The target was a ComF family protein from Evtepia, possibly a single domain of it.

Target sequence: MALPQFLLNLLFPPRCPFCDRPVEAVVSAPCPHCLGSDVWLEGAQAVVTGEAFARCVCAGWYREPLRASLRRFKFSGRRDYAKAYGPVLAQAVRTYLPGTYDLITWVPVSPKTLRRRGYDQAQLLAQETARALAAQAVPLLEKTRDTPPQSSLTQGRQRRANVAGVYTAPHPAQVAGQRVLLLDDILTTGATLNEAARTLRQAGARQVVAAAFCRTPPKNP

Starting minibinder sequence: KYKKPNKFFRDYAESNIAFLEDLLAKGQYASEAEKKEYQHEIRSLKAVLADKYEEFSAEVRAQ

All structures and binding changes described here were predicted by computer, and none was measured in the laboratory.

## Variant 1

The predicted annotation for p.Leu45Ile+p.Tyr53Arg was strongly affinity-reducing. In the parent, the starting design, Leu45 in helix 2 had grazed target Ala29, and Tyr53 in helix 3 had rested against target Pro32. The variant could not be placed reliably on the target. Losing an aromatic ring against proline may have mattered, but neither substitution was tested alone.

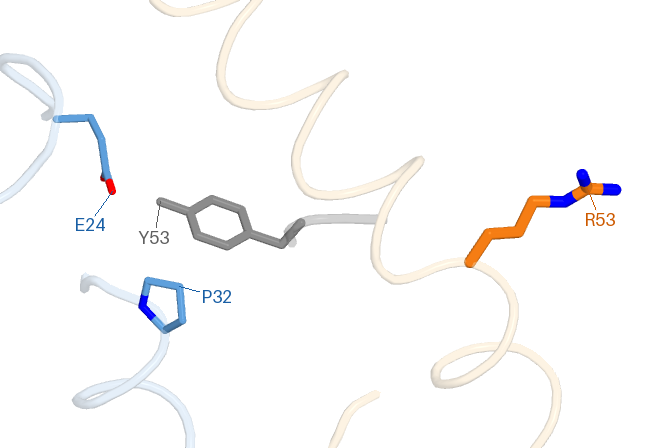
Binder p.Tyr53Arg overlaid on the parent's pose near target Glu24 and Pro32, with the old side chain gray, the new one orange and target residues blue. Each close-up shows one of several predicted models, with close polar atoms joined by dashes; the discussion ignores those that don't recur across predictions.

## Variant 2

With p.Tyr12Glu installed, the binder was predicted to be far inferior. Binder Tyr12, in helix 1, had bridged target loop residues Ala29 and Pro30 and helical residues Pro87, Val88 and Gln91. No dependable complex emerged, probably because a charged carboxylate could not replace a broad ring on this largely nonpolar patch.

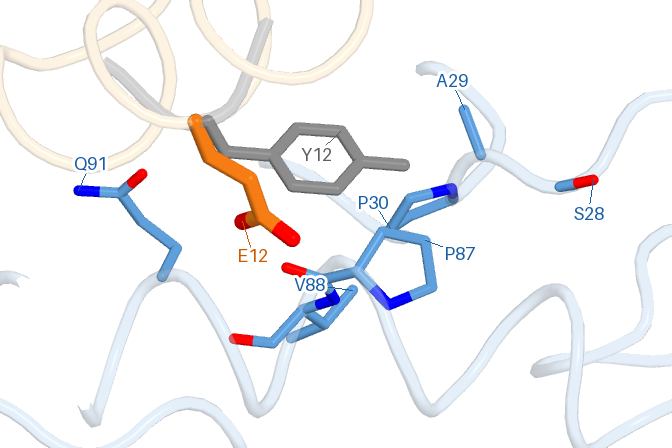
Binder p.Tyr12Glu overlaid on the parent's pose near target Pro30, Pro87, Val88 and Gln91.

## Variant 3

The p.Lys1Arg+p.Phe19Pro variant was likely a much poorer binder than the parent. The binder's terminal Lys1 had only brushed target His33, while Phe19 had lain against target Arg131. The variant's position was uncertain. Proline lacks a backbone amide hydrogen and may have distorted helix 1, although its effect was not isolated.

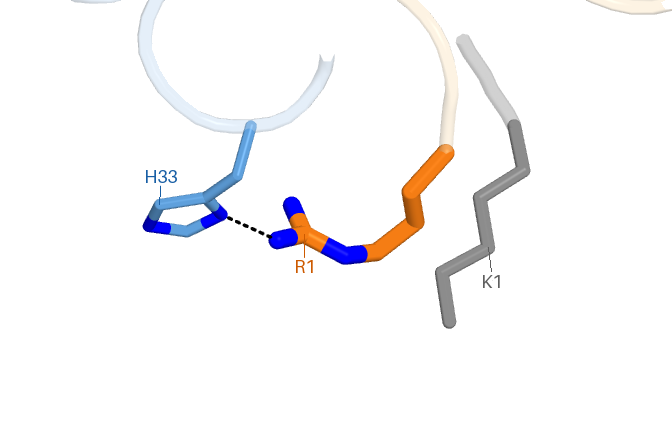
Binder p.Lys1Arg beside target His33.

## Variant 4

For p.Tyr2Leu+p.Lys3Met, predicted binding held steady. In the binder's N-terminal loop, Leu2 kept the contact with target Pro32 and Met3 kept that with target Gly36. Neither the ring nor the positive charge appeared necessary. The parent was retained.

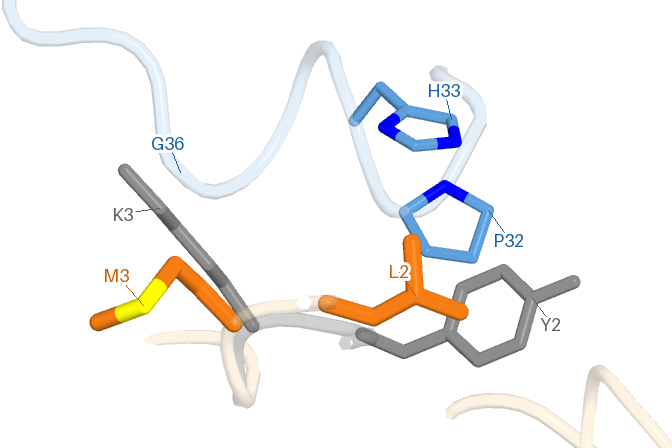
Binder p.Tyr2Leu+p.Lys3Met with target Pro32, His33 and Gly36.

## Variant 5

As for p.Phe8Leu+p.Leu23Arg, the modelled binder ended up binding far worse, without a well-defined placement. In helix 1 of the parent, Phe8 had nestled against target Gln91 and Ala92, and Leu23 had skimmed target Arg131. Leucine may have underfilled the first site, or arginine may have met a like charge at the second.

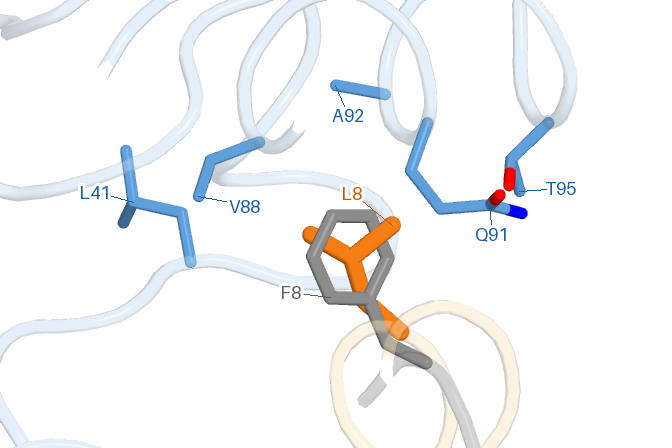
Binder p.Phe8Leu near target Val88, Gln91 and Ala92.

## Variant 6

In the predicted complex, p.Tyr12Thr+p.Glu37Leu was a sharply affinity-reducing change. It removed both the binder's Tyr12 ring and Glu37, which had leaned on target Val26 from helix 2. No trustworthy arrangement was found. Threonine was probably too small to span the tyrosine's patch, though Leu37 may also have contributed.

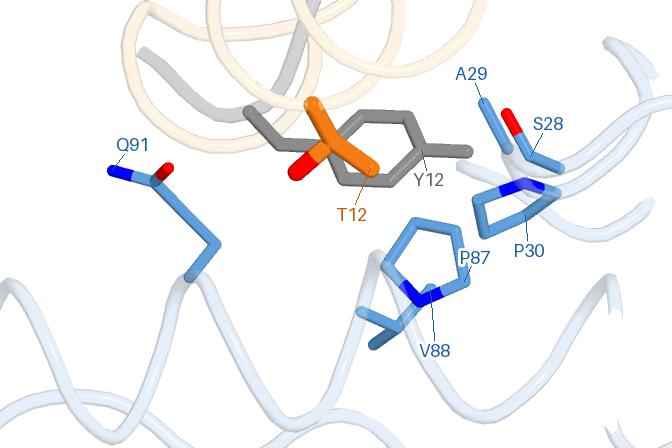
Binder p.Tyr12Thr near target Pro30, Pro87, Val88 and Gln91.

## Variant 7

The computed annotation for p.Glu41Trp+p.Val60Tyr was strongly affinity-reducing. Binder Glu41, in helix 2, had touched target Val27 and Ser28 and hydrogen-bonded to Ser28 and the backbone of Ser28 and Ala29. Trp41 merely rested on Ser28 and Ala29, perhaps fitting this loop poorly. In helix 3, binder Tyr60 kept valine's contact with target Glu24, added a hydrogen bond to its backbone and reached Ala25, without rescuing the variant.

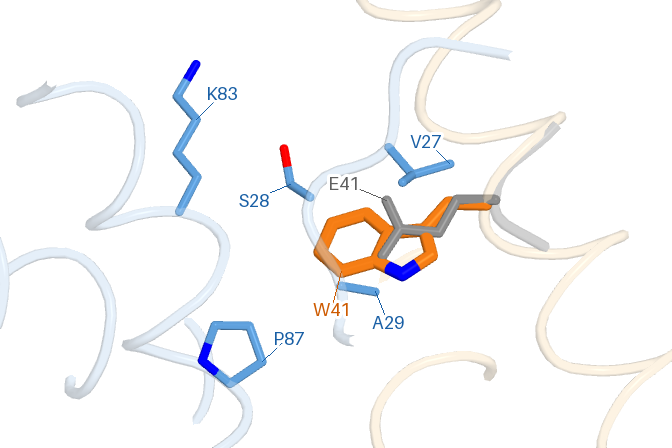
Binder p.Glu41Trp near target Val27, Ser28 and Ala29.

## Variant 8

With p.Tyr2His+p.Glu41His installed, the binder was expected to be inferior. Binder His2 still met target Pro32, but His41 touched only target Ser28, giving up the hydrogen bonds and the Val27 contact. This pointed to position 41 as the likelier cause, without proving it.

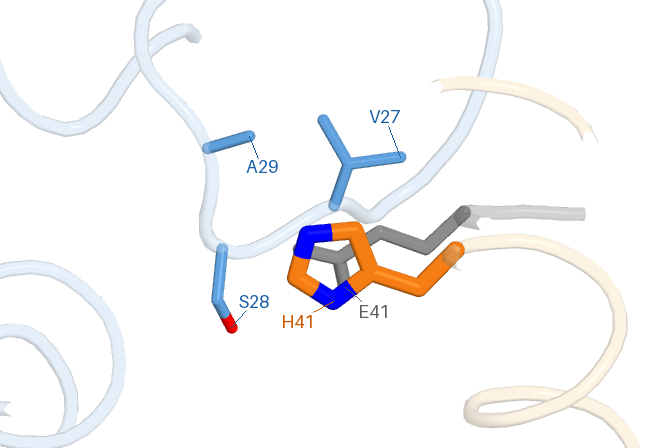
Binder p.Glu41His beside target Val27, Ser28 and Ala29.

## Variant 9

The p.Leu23Val+p.Glu41Tyr variant was likely a far poorer binder than the parent, and its docking was unresolved. Binder Leu23 had made only marginal contact with target Arg131, so another ring at position 41, against the target's Val27–Ala29 loop, was the more plausible problem.

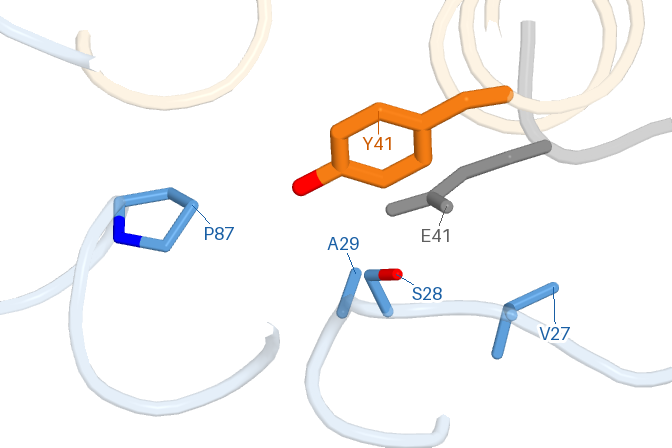
Binder p.Glu41Tyr near target Val27, Ser28, Ala29 and Pro87.

## Variant 10

For p.Glu34Tyr+p.Tyr38Glu, both in helix 2, predicted binding deteriorated greatly. Binder Glu34 had formed a salt bridge with target Lys83, whereas Tyr34 found no stable partner. Binder Glu38 turned a glancing contact with target Arg131 into a salt bridge, and Tyr2 gained target His33. The two charge pairs were apparently not interchangeable, although the contacts did not explain so large a loss.

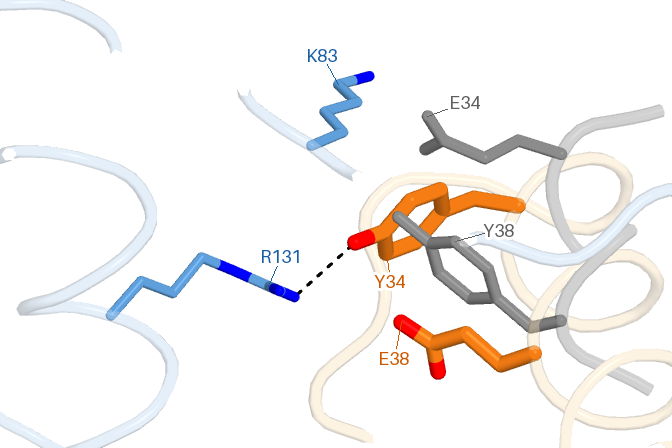
Binder p.Glu34Tyr+p.Tyr38Glu with target Lys83 and Arg131.

## Variant 11

As for p.Ser15Leu+p.Phe19Leu, the binder was predicted to bind much worse and could not be positioned with confidence. In helix 1 of the parent, Ser15 had hydrogen-bonded to target Gln91, and Phe19 had met target Arg131. Leucine could not reproduce the serine's bond, a possible cause that this pair did not isolate.

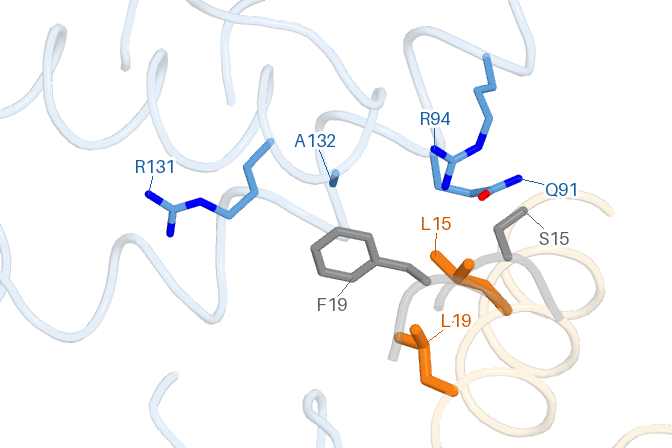
Binder p.Ser15Leu+p.Phe19Leu near target Gln91, Arg94, Arg131 and Ala132.

## Variant 12

In the modelled complex, p.Phe8Tyr was a severely affinity-reducing change. One added hydroxyl on the binder ring beside target Gln91 and Ala92 left the binding mode uncertain. The site probably lacked room or a hydrogen-bonding partner for it.

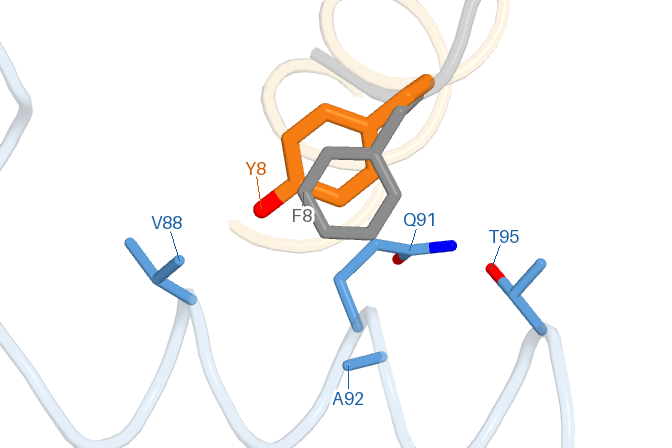
Binder p.Phe8Tyr overlaid on the parent's pose near target Val88, Gln91, Ala92 and Thr95.

## Variant 13

The predicted annotation for p.Asn16Phe+p.Phe19Leu was affinity-enhancing. In helix 1, binder Asn16 had scarcely reached target Pro87, whereas Phe16 settled against both Pro87 and Ser28. Binder Leu19 shifted from target Arg131 to Ala132. The added nonpolar packing plausibly helped, though credit could not be divided. Leu19 had also appeared in variant 11, which cast suspicion on Leu15 there. This variant became the parent.

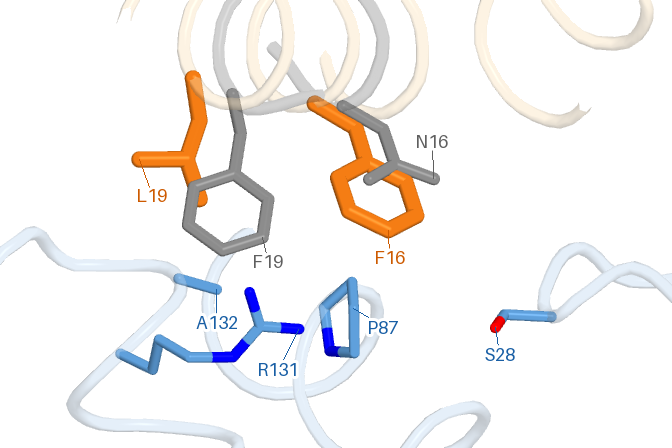
Binder p.Asn16Phe+p.Phe19Leu with target Ser28, Pro87, Arg131 and Ala132.

## Variant 14

With p.Lys3Pro installed, the binder was predicted to be equivalent. Binder Pro3 kept target Gly36 and added Pro32, again suggesting a permissive terminal loop. The substitution was not carried forward.

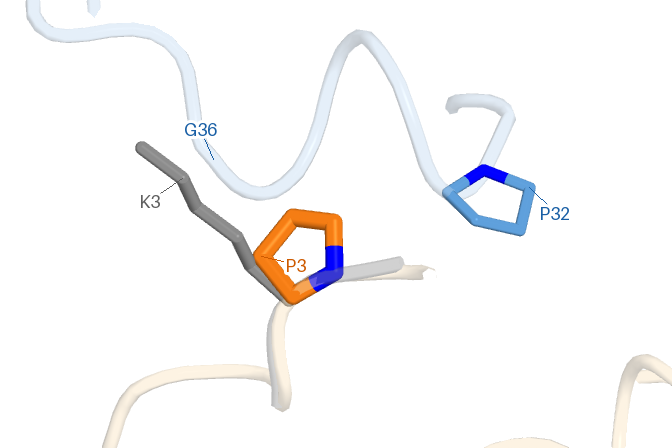
Binder p.Lys3Pro beside target Pro32 and Gly36.

## Variant 15

The p.Ser15Val+p.Ser44Lys variant was likely a much poorer binder than the parent, with no reliable placement. Valine removed the binder hydroxyl that had bonded to target Gln91, echoing variant 11. Lysine, meanwhile, introduced length and charge in helix 2, where binder Ser44 had just reached target Val27. Either could have been responsible.

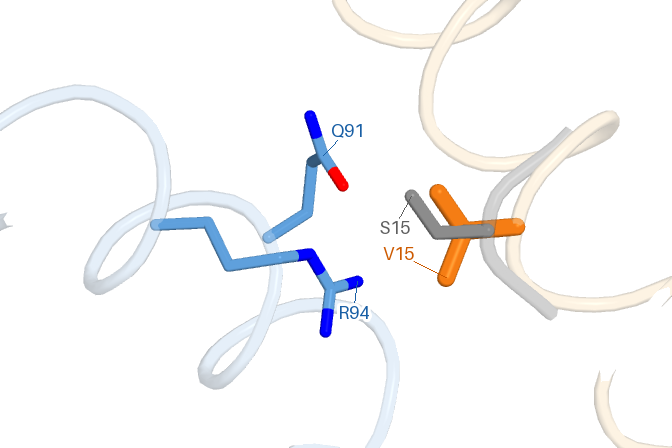
Binder p.Ser15Val near target Gln91 and Arg94.

## Variant 16

For p.Ser57Arg, predicted binding improved. In helix 3, binder Ser57 had hydrogen-bonded to target Glu24, whereas Arg57 lay along that residue and formed a salt bridge with it. Charge complementarity probably outweighed the lost contact between binder Phe9 and target Val88, and the lost hydrogen bond from binder Glu41 to the target's Ser28 side chain. This variant became the parent.

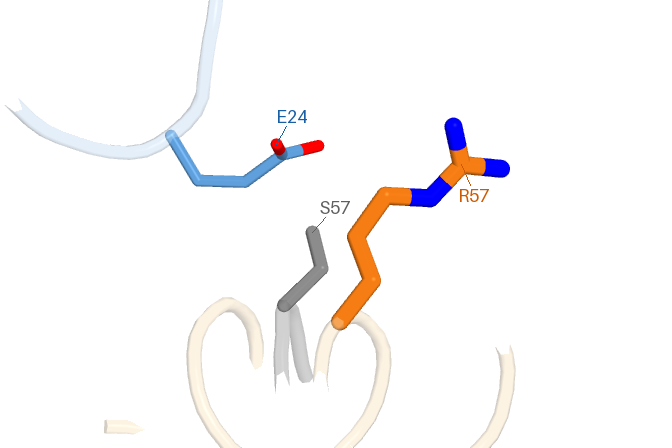
Binder p.Ser57Arg beside target Glu24.

## Variant 17

As for p.Phe9Met+p.Glu41Ile, the modelled binder ended up binding better. In helix 1, binder Met9 kept target Trp40 but gave up phenylalanine's contacts with Pro30 and Leu35. Binder Ile41 traded hydrogen bonds to the target backbone for nonpolar contact with Val27 and Ala29. Those bonds were thus dispensable here, and a compact aliphatic group may have suited the loop better than rings had.

Elsewhere, binder Tyr2 gained target His33, Pro5 gained target Leu35, and Asn6 bonded to the backbone of target Trp40. Binder Tyr12, Ser15 and Phe16 lost target Ala29, Arg94 and Ser28, respectively. Given this rearrangement, neither substitution could be credited alone. Both were carried forward.

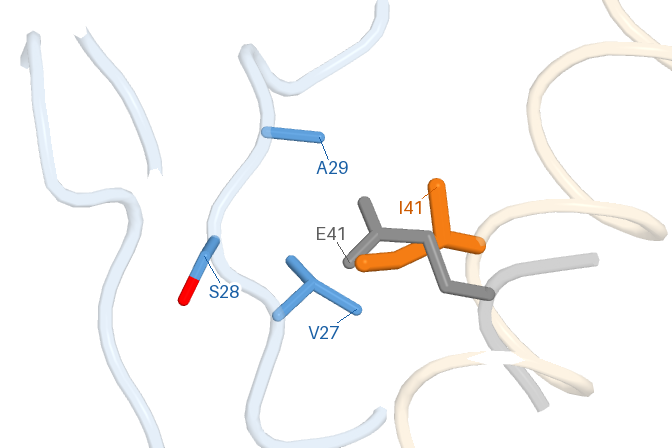
Binder p.Glu41Ile beside target Val27, Ser28 and Ala29.

## Variant 18

In the predicted complex, p.Phe8Leu+p.Tyr12His was a strongly affinity-reducing change. Binder Leu8 kept target Trp40, Ala59, Gln91 and Ala92 but lost Val88 and Glu42, including a backbone hydrogen bond. Binder His12 kept target Pro30, Pro87 and Val88 but lost Leu35 and Gln91.

Although binder Met9 picked up target Leu35 and Val88, Phe16 lost target Pro87, Leu19 lost target Ala132, and Glu34 lost its salt bridge with target Lys83. Shrinking both helix 1 anchors probably loosened the wider interface, and the parent was retained.

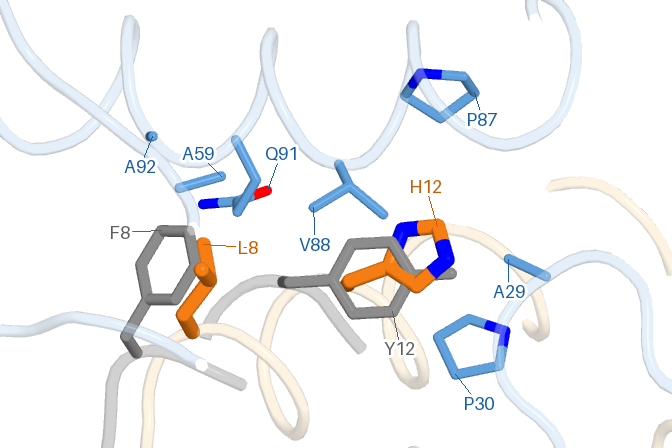
Binder p.Phe8Leu+p.Tyr12His near target Pro30, Ala59, Pro87, Val88, Gln91 and Ala92.

## Final design

Variant 17 was the best overall, carrying p.Phe9Met+p.Asn16Phe+p.Phe19Leu+p.Glu41Ile+p.Ser57Arg. It was predicted to bind far better than the starting design, through a confidently modelled interface.

Final sequence: KYKKPNKFMRDYAESFIALLEDLLAKGQYASEAEKKEYQHIIRSLKAVLADKYEEFRAEVRAQ

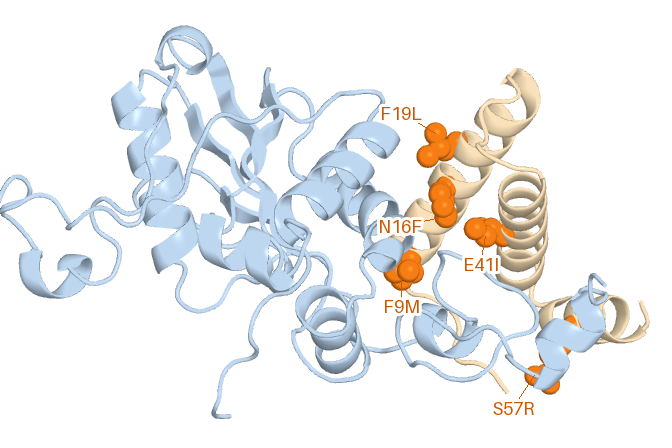
The final complex, with the target pale blue, the binder pale orange and side chains that differ from the start as orange spheres.

## What the predictions favored

The predictions favored aromatic anchors on binder helix 1: Phe8 against target Trp40, Ala59, Val88 and Ala92, and Tyr12 across target Pro30, Leu35, Pro87, Val88 and Gln91. Every variant replacing either fared far worse. Nonpolar Met9, Phe16 and Leu19 extended this face over target Trp40, Pro87 and Ala132, while small, polar Ser15 bonded to target Gln91.

On helix 2, the models favored compact, hydrophobic Ile41 against target Val27 and Ala29, and acidic Glu34 opposite target Lys83. On helix 3, they favored arginines around target Glu24, although in the final model only Arg61 formed a salt bridge and Arg57 simply lay alongside. Binder positions 2 and 3 tolerated several side chains.

The clearest changes to avoid were a charge at binder position 12 and a ring hydroxyl at position 8. Rings at 41, aliphatic residues at 15, proline at 19 and loss of Glu34 or Tyr53 also accompanied weaker predicted binding, but each was seen only alongside another substitution.